Scientist: What is the target?

Colleague: A bacterial cyclophilin TM1367-like domain-containing protein, possibly just one domain of it.

Scientist: The binder is a nanobody, and both chains are numbered sequentially, not by an antibody scheme.

Target: MSVREIQIKIKNIIVDAQLNETKTAEAIWQKLPIKSTVKTWGEEIYFSIPVKEELENPVEVVKLGDLGYWPPGEAFCIFFGKTPVSTNSEIKPASAVTIVGKIKGPLDLFKNIFDGEEIIIDKK

Starting design: QVQLQESGGGLVQAGSSLRLACAATGSTSSISVMGWYRQAPGKQRGMVAIILSSGDTRYADSVKGRFTISRDNAKNTVYLQMNSLKPEDTATYYCHALVIREGGEEKGRYQYWGQGTQVTVSS

Co-folded model of the target and the binder:
Amino acid sequence: MSVREIQIKIKNIIVDAQLNETKTAEAIWQKLPIKSTVKTWGEEIYFSIPVKEELENPVEVVKLGDLGYWPPGEAFCIFFGKTPVSTNSEIKPASAVTIVGKIKGPLDLFKNIFDGEEIIIDKK
Amino acid sequence: QVQLQESGGGLVQAGSSLRLACAATGSTSSISVMGWYRQAPGKQRGMVAIILSSGDTRYADSVKGRFTISRDNAKNTVYLQMNSLKPEDTATYYCHALVIREGGEEKGRYQYWGQGTQVTVSS
Repeated sequence: MSVREIQIKIKNIIVDAQLNETKTAEAIWQKLPIKSTVKTWGEEIYFSIPVKEELENPVEVVKLGDLGYWPPGEAFCIFFGKTPVSTNSEIKPASAVTIVGKIKGPLDLFKNIFDGEEIIIDKK
Repeated sequence: QVQLQESGGGLVQAGSSLRLACAATGSTSSISVMGWYRQAPGKQRGMVAIILSSGDTRYADSVKGRFTISRDNAKNTVYLQMNSLKPEDTATYYCHALVIREGGEEKGRYQYWGQGTQVTVSS
């Protein structure tokens, strides 16, 4: 079993996460380190990455702390709470995503992140 | 490429109604979600009501049953009917549009905001 542990670094925050065994997650792993500029949408952070993949086991509902890949923007997504289109019981992305992993640290750290901040993801 | 212009704000007494309008111009054919957010002094901007291109709507709990969002697709305009207004509804109300483009060099997720319109509800 190979565990793909990564760190997400943004502002003064370092958060551990783990990529899963999807083809998309492997493609991301092979491109690390990735440096990008974030955008926010409710309690979602997303940013472009140099990975082009079609949807893999697509979902339209995600769980708190999920990492997603959103093909229309070639974007890595961090879901740390409700997006604007979420319901009371379900966190919903803008459109279908591939789940590529999960945050393994505190999620409240992301609540003070704003558009334009630099983000780095790298192997732990 | 999308410009949003709000109108309809003002000063009203508690219990009154207001109707906000947001006209979208520019490259409006790809708008996936439109809606209203509000920000009171000292608070974060929060969702009030949105309408998806499907016609589905979502509301913040604090406004359910009092506010109704609707859309006129021919005019690219959304409306927020605000009934039974309360002092805690006092805020700047911002129109928001989400555009998803799924092909070509311009693919991605784009967010647009209006300038805001003030709603003040006195007790």

Where is the site?

Colleague: It spans the target's strand residues Trp41, Glu44, Tyr46, Trp70 and Glu74, helical Pro72, and loops carrying Val85 and Ala94. All structures and outcomes here are computed, not measured.

Scientist: The first trial is R109Y in CDR3. Arg109 forms a salt bridge with target Glu44 and lies against Tyr46, Trp70 and Ala94.

Colleague: Predicted binding is reduced, with no reliable pose. Tyrosine could pack against aromatic rings, but lacks the charge to pair with Glu44.

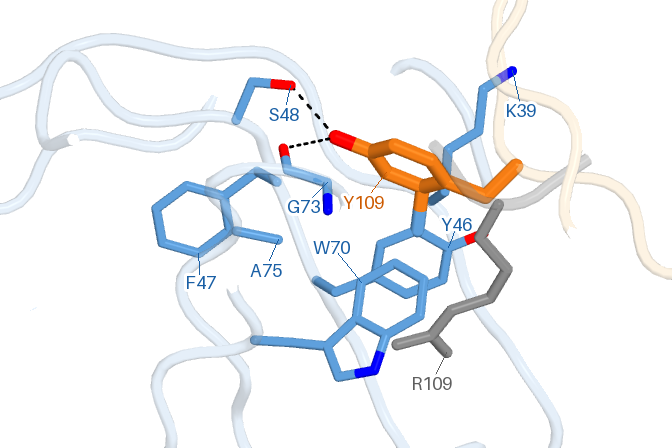
R109Y (old side chain gray, new orange) with target residues in blue, including Tyr46 and Trp70. The close-ups each come from a single predicted structure, whose polar contacts are dashed; the text follows the consensus of the predictions, so the two can differ.

Scientist: What about R58T in CDR2? Arg58 sits near the target's Lys92, another positive charge.

Colleague: Predicted affinity falls, and the placement is uncertain. Removing a repulsion should help, so that contact doesn't explain the result.

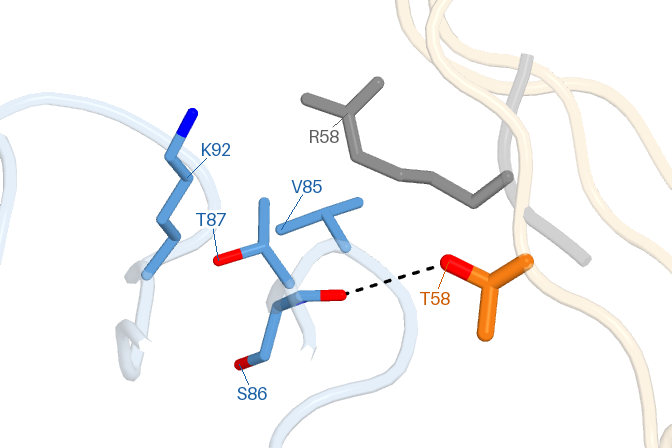
R58T with target Val85, Ser86, Thr87 and Lys92.

Scientist: R101L and K107R come together in CDR3. Arg101 grazes target Pro72, while Lys107 rests on Pro72 and pairs with Glu74.

Colleague: Predicted binding is improved, and both edits enter the working design. Leu101 still grazes Pro72. Arg107 keeps the packing and salt bridge, though it nears the target's positive Lys52. Neither edit can be credited alone.

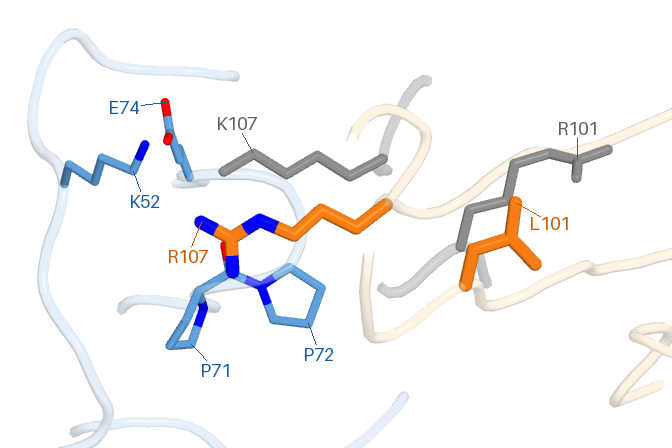
K107R and R101L with target Lys52, Pro72 and Glu74.

Scientist: And R58Y with R109N? Arg58 now brushes the target loop from Pro84 to Thr87, and Arg109 still pairs with Glu44.

Colleague: A large predicted loss, with no dependable pose. Asparagine is short and neutral, so losing the salt bridge may matter, but Tyr58 could contribute too.

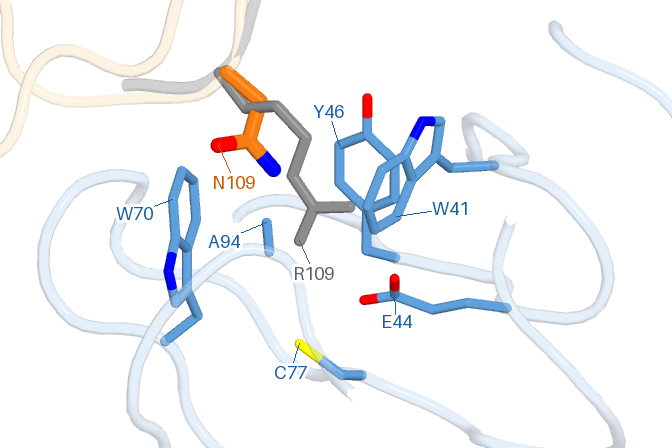
R109N laid onto the earlier design's pose, with target Glu44, Tyr46 and Trp70.

Scientist: G103S changes a CDR3 glycine that makes no lasting target contact.

Colleague: Computed binding goes up sharply, and the edit is kept. Ser103 has no steady contact either, but binder Glu102 now packs against target Pro72, and Arg107 hydrogen-bonds to that proline's backbone. Serine is less flexible than glycine and may steady the loop.

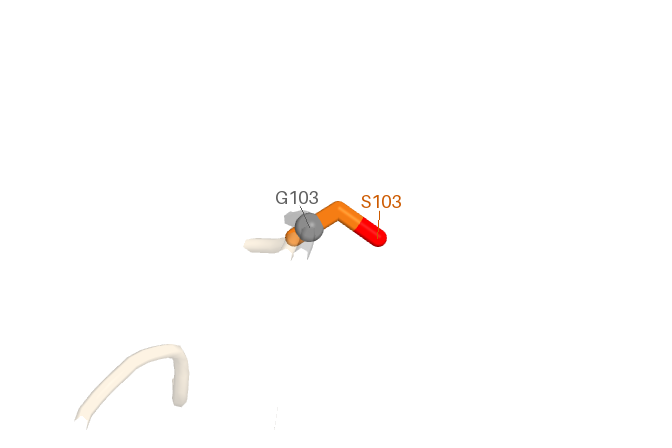
G103S, with no target residue close enough to draw.

Scientist: How does R109T fare, replacing the arginine that meets target Glu44, Tyr46, Trp70 and Ala94?

Colleague: It is a much poorer predicted binder, without a credible pose. Threonine probably offers neither the reach nor the charge for this pocket.

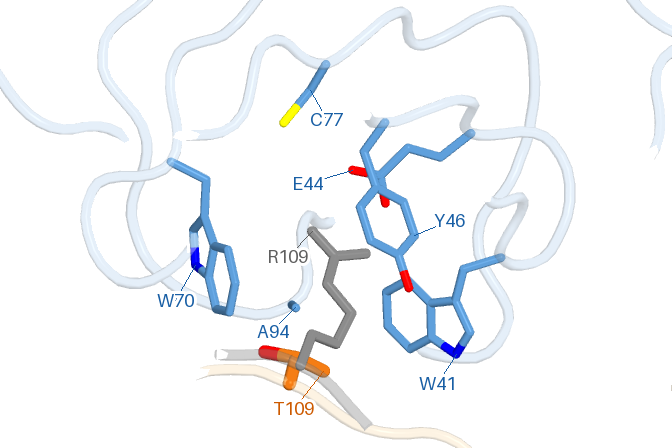
R109T laid onto the earlier design's pose, with target Glu44, Tyr46 and Trp70.

Scientist: R109Y comes up again, now in the updated working design, where Arg109 has the same partners.

Colleague: Predicted affinity falls steeply, and no pose is trustworthy. Even a large side chain apparently cannot stand in for the charge.

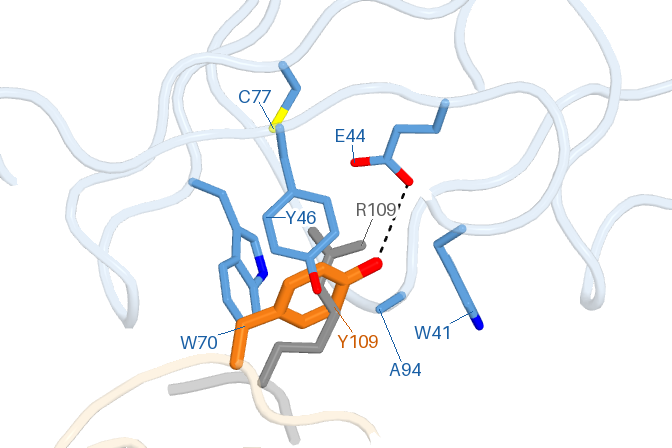
R109Y with target Trp41, Glu44, Tyr46 and Trp70.

Scientist: What of Q111E in CDR3? Binder Gln111 hydrogen-bonds to target Tyr46 and the backbone of Thr40.

Colleague: Predicted binding is greatly reduced, leaving the pose unresolved. Glutamate has a similar shape, but cannot donate a hydrogen bond as the amide does, and its charge may be unwelcome there.

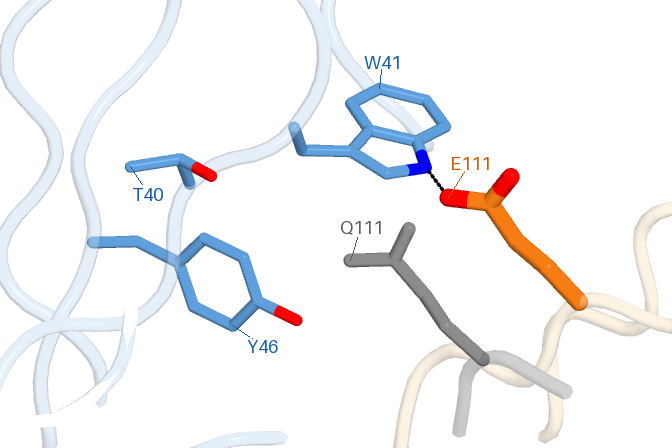
Q111E with target Thr40, Trp41 and Tyr46.

Scientist: S54D is in CDR2, where Ser54 has no consistent contact with the target.

Colleague: A predicted gain, so it carries forward. Asp54 also has no steady partner, but binder Arg58 gains a hydrogen bond to target Val85's backbone, and framework Gln44 gains one to target Lys111's backbone. The effect seems indirect, perhaps through the shape of CDR2.

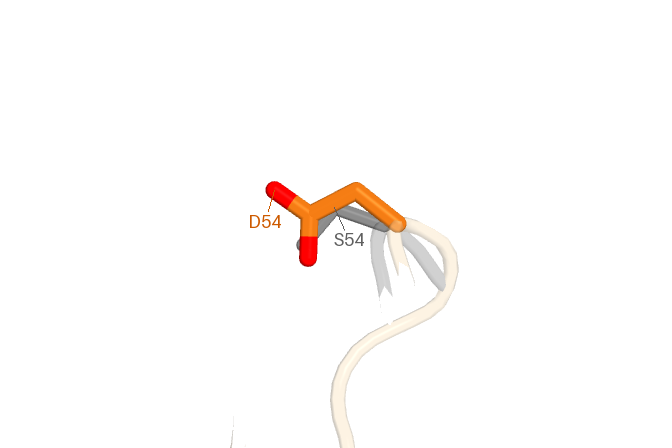
S54D, with no target residue near enough to show.

Scientist: And I100L? Ile100, in CDR3, sits against target Trp70 and Ala94.

Colleague: This is a better predicted binder and becomes the working design. Leu100 keeps the same partners, while binder Gln44 loses its hydrogen bond and Arg109 loses touch with Ala94. Leucine's branching may fit better, though the contacts don't explain the gain.

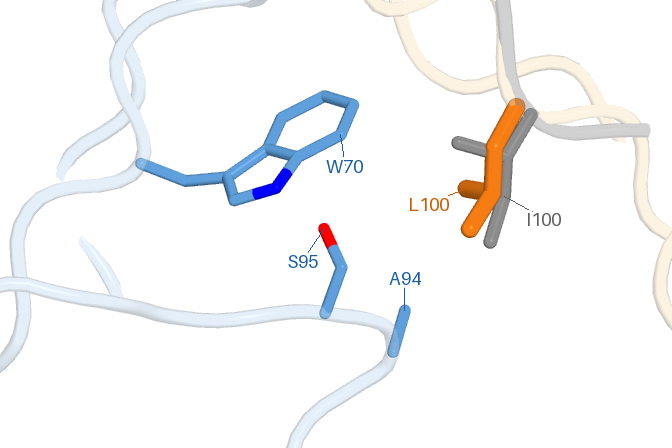
I100L with target Trp70, Ala94 and Ser95.

Scientist: L52F alters the CDR2 leucine that rests on target Val85.

Colleague: Computed binding goes down a long way, with no convincing placement. Both residues are hydrophobic, so the ring may simply be too bulky or rigid beside Val85.

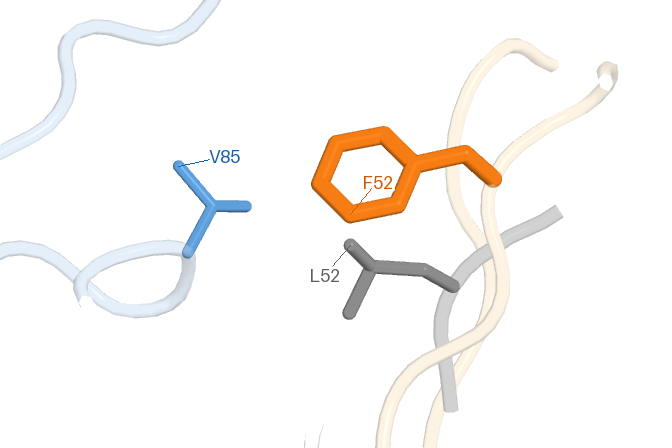
L52F with target Val85.

Scientist: What does R109F do? Arg109 currently pairs with target Glu44 and packs against Tyr46 and Trp70.

Colleague: It brings a large predicted loss and an uncertain pose. Like the other replacements here, phenylalanine is neutral, which again points to the salt bridge.

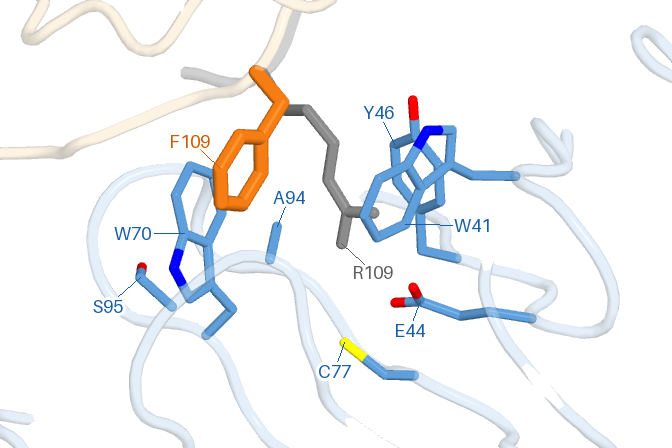
R109F laid onto the earlier design's pose, with target Glu44, Tyr46 and Trp70.

Scientist: Take R58Y with L98H. Arg58, still near target Lys92, hydrogen-bonds to the backbone at Val85 and Ser86. Leu98, in CDR3, lies against target Trp41.

Colleague: Predicted affinity falls markedly, and no reliable pose emerges. Tyrosine may miss those backbone bonds, and histidine brings polarity to a hydrophobic contact. Either could be responsible.

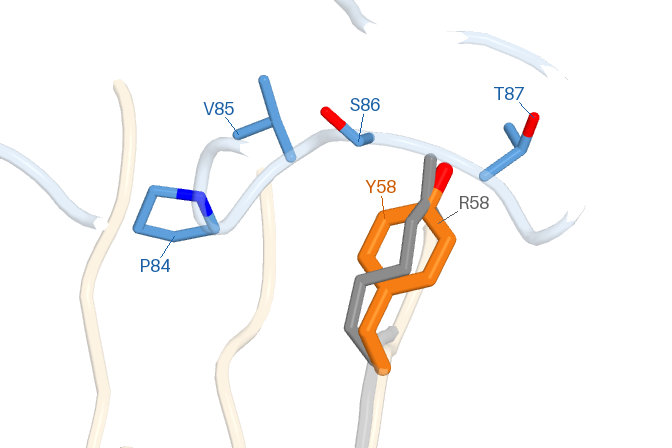
R58Y laid onto the earlier design's pose, with target Pro84, Val85, Ser86 and Thr87.

Scientist: How about L98I with L101V? Leu98 contacts target Trp41, and Leu101 only skims Pro72.

Colleague: The variant is a far poorer predicted binder, with no settled placement. Both new side chains branch close to the backbone, which could disturb the packing or the loop, but their effects can't be separated.

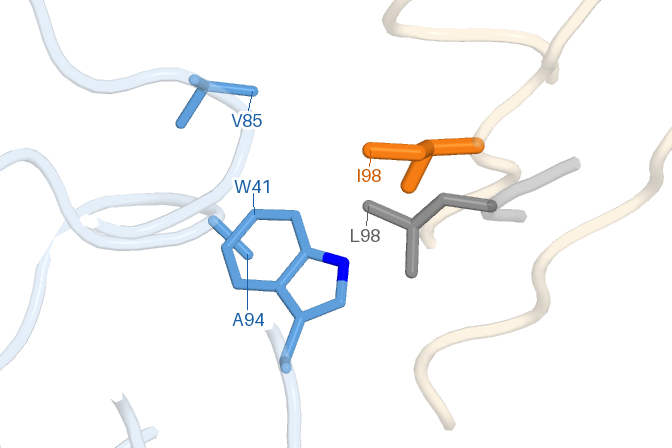
L98I with target Trp41, Val85 and Ala94.

Scientist: L100Y replaces the leucine nestled against target Trp70 and Ala94.

Colleague: Predicted binding is strongly reduced, and the pose is in doubt. A space that accepts isoleucine and leucine may be too tight for tyrosine.

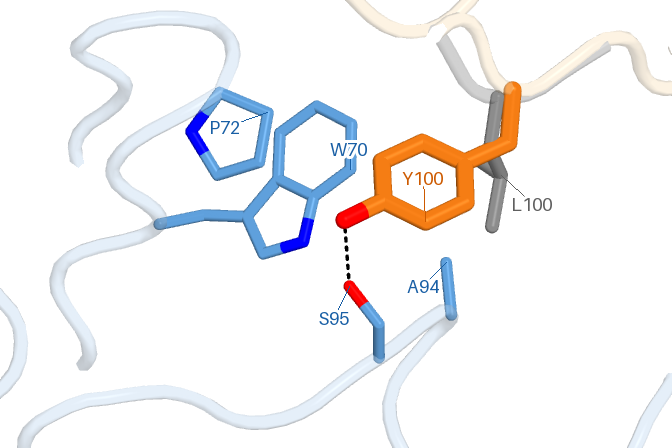
L100Y with target Trp70, Pro72, Ala94 and Ser95.

Scientist: And R107F? Arg107 packs against target Pro72, hydrogen-bonds to its backbone and pairs with Glu74.

Colleague: Computed binding goes down sharply, without a dependable pose. A ring could lie on the proline, but cannot form the salt bridge available to lysine and arginine, a likely cause.

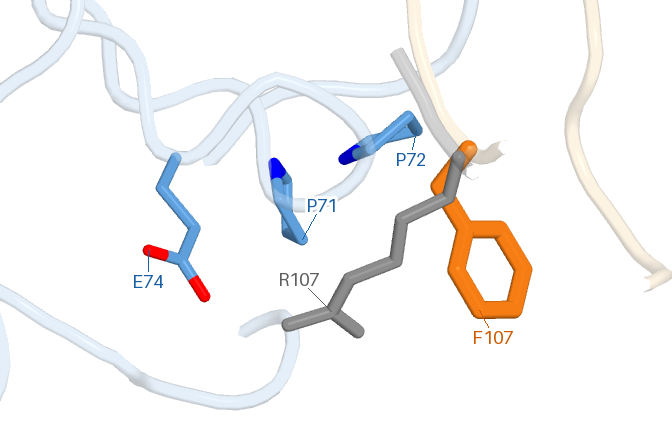
R107F with target Pro71, Pro72 and Glu74.

Scientist: What happens with L98M, at the leucine touching target Trp41?

Colleague: A large predicted loss. Met98 still packs against Trp41, and binder Arg109 gains contact with Trp41 and Ala94, but binder Glu102 leaves Pro72. Flexible methionine may shift CDR3, though the contacts hardly explain so large a drop.

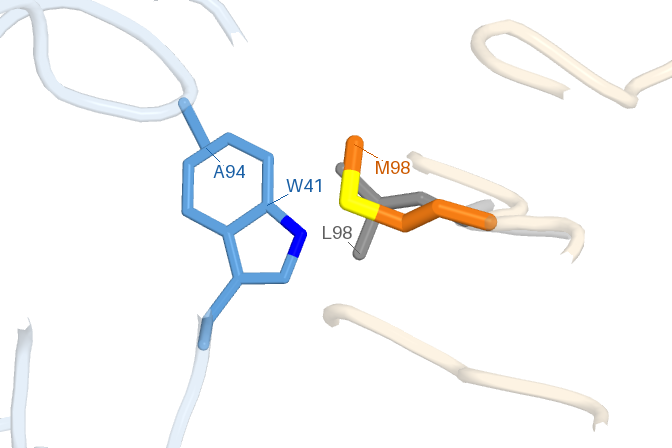
L98M with target Trp41 and Ala94.

Scientist: Which design is best overall?

Colleague: The one carrying S54D, I100L, R101L, G103S and K107R. It is a far better predicted binder than the start, and its interface is modelled with confidence.

Final design: QVQLQESGGGLVQAGSSLRLACAATGSTSSISVMGWYRQAPGKQRGMVAIILSDGDTRYADSVKGRFTISRDNAKNTVYLQMNSLKPEDTATYYCHALVLLESGEERGRYQYWGQGTQVTVSS

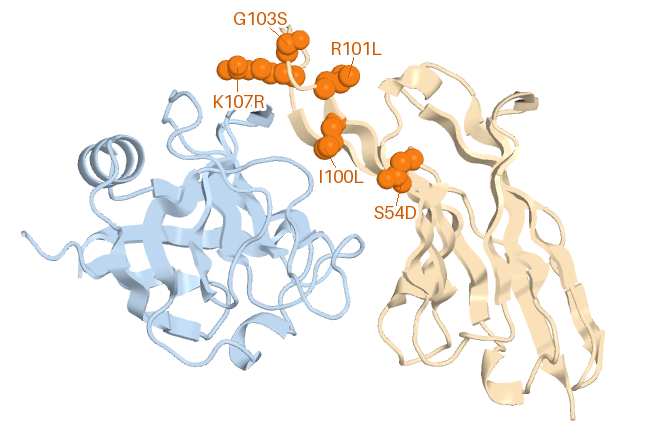
The final complex, target pale blue and binder pale orange, with side chains that differ from the start as orange spheres.

Scientist: So what does this target want from a binder?

Colleague: The predictions favor positive side chains facing its acids: Arg109 at target Glu44, beside Tyr46 and Trp70, and Arg107 at Glu74 and Pro72. They favor aliphatic packing, with Leu98 on target Trp41, Leu100 on Trp70 and Ala94, and Val33, Ile50 and Leu52 around Val85.

Hydrogen bonds complete the modelled interface: binder Gln111 to target Thr40 and Tyr46, Arg58 to the Val85 and Ser86 backbone, and Glu102 to Ser95. Binder Ser103 and Asp54 seem to help indirectly.

The predictions argue against neutral replacements at binder positions 107 and 109, threonine at 58, glutamate at 111, aromatic rings at 52 and 100, and even a swap as mild as methionine at 98.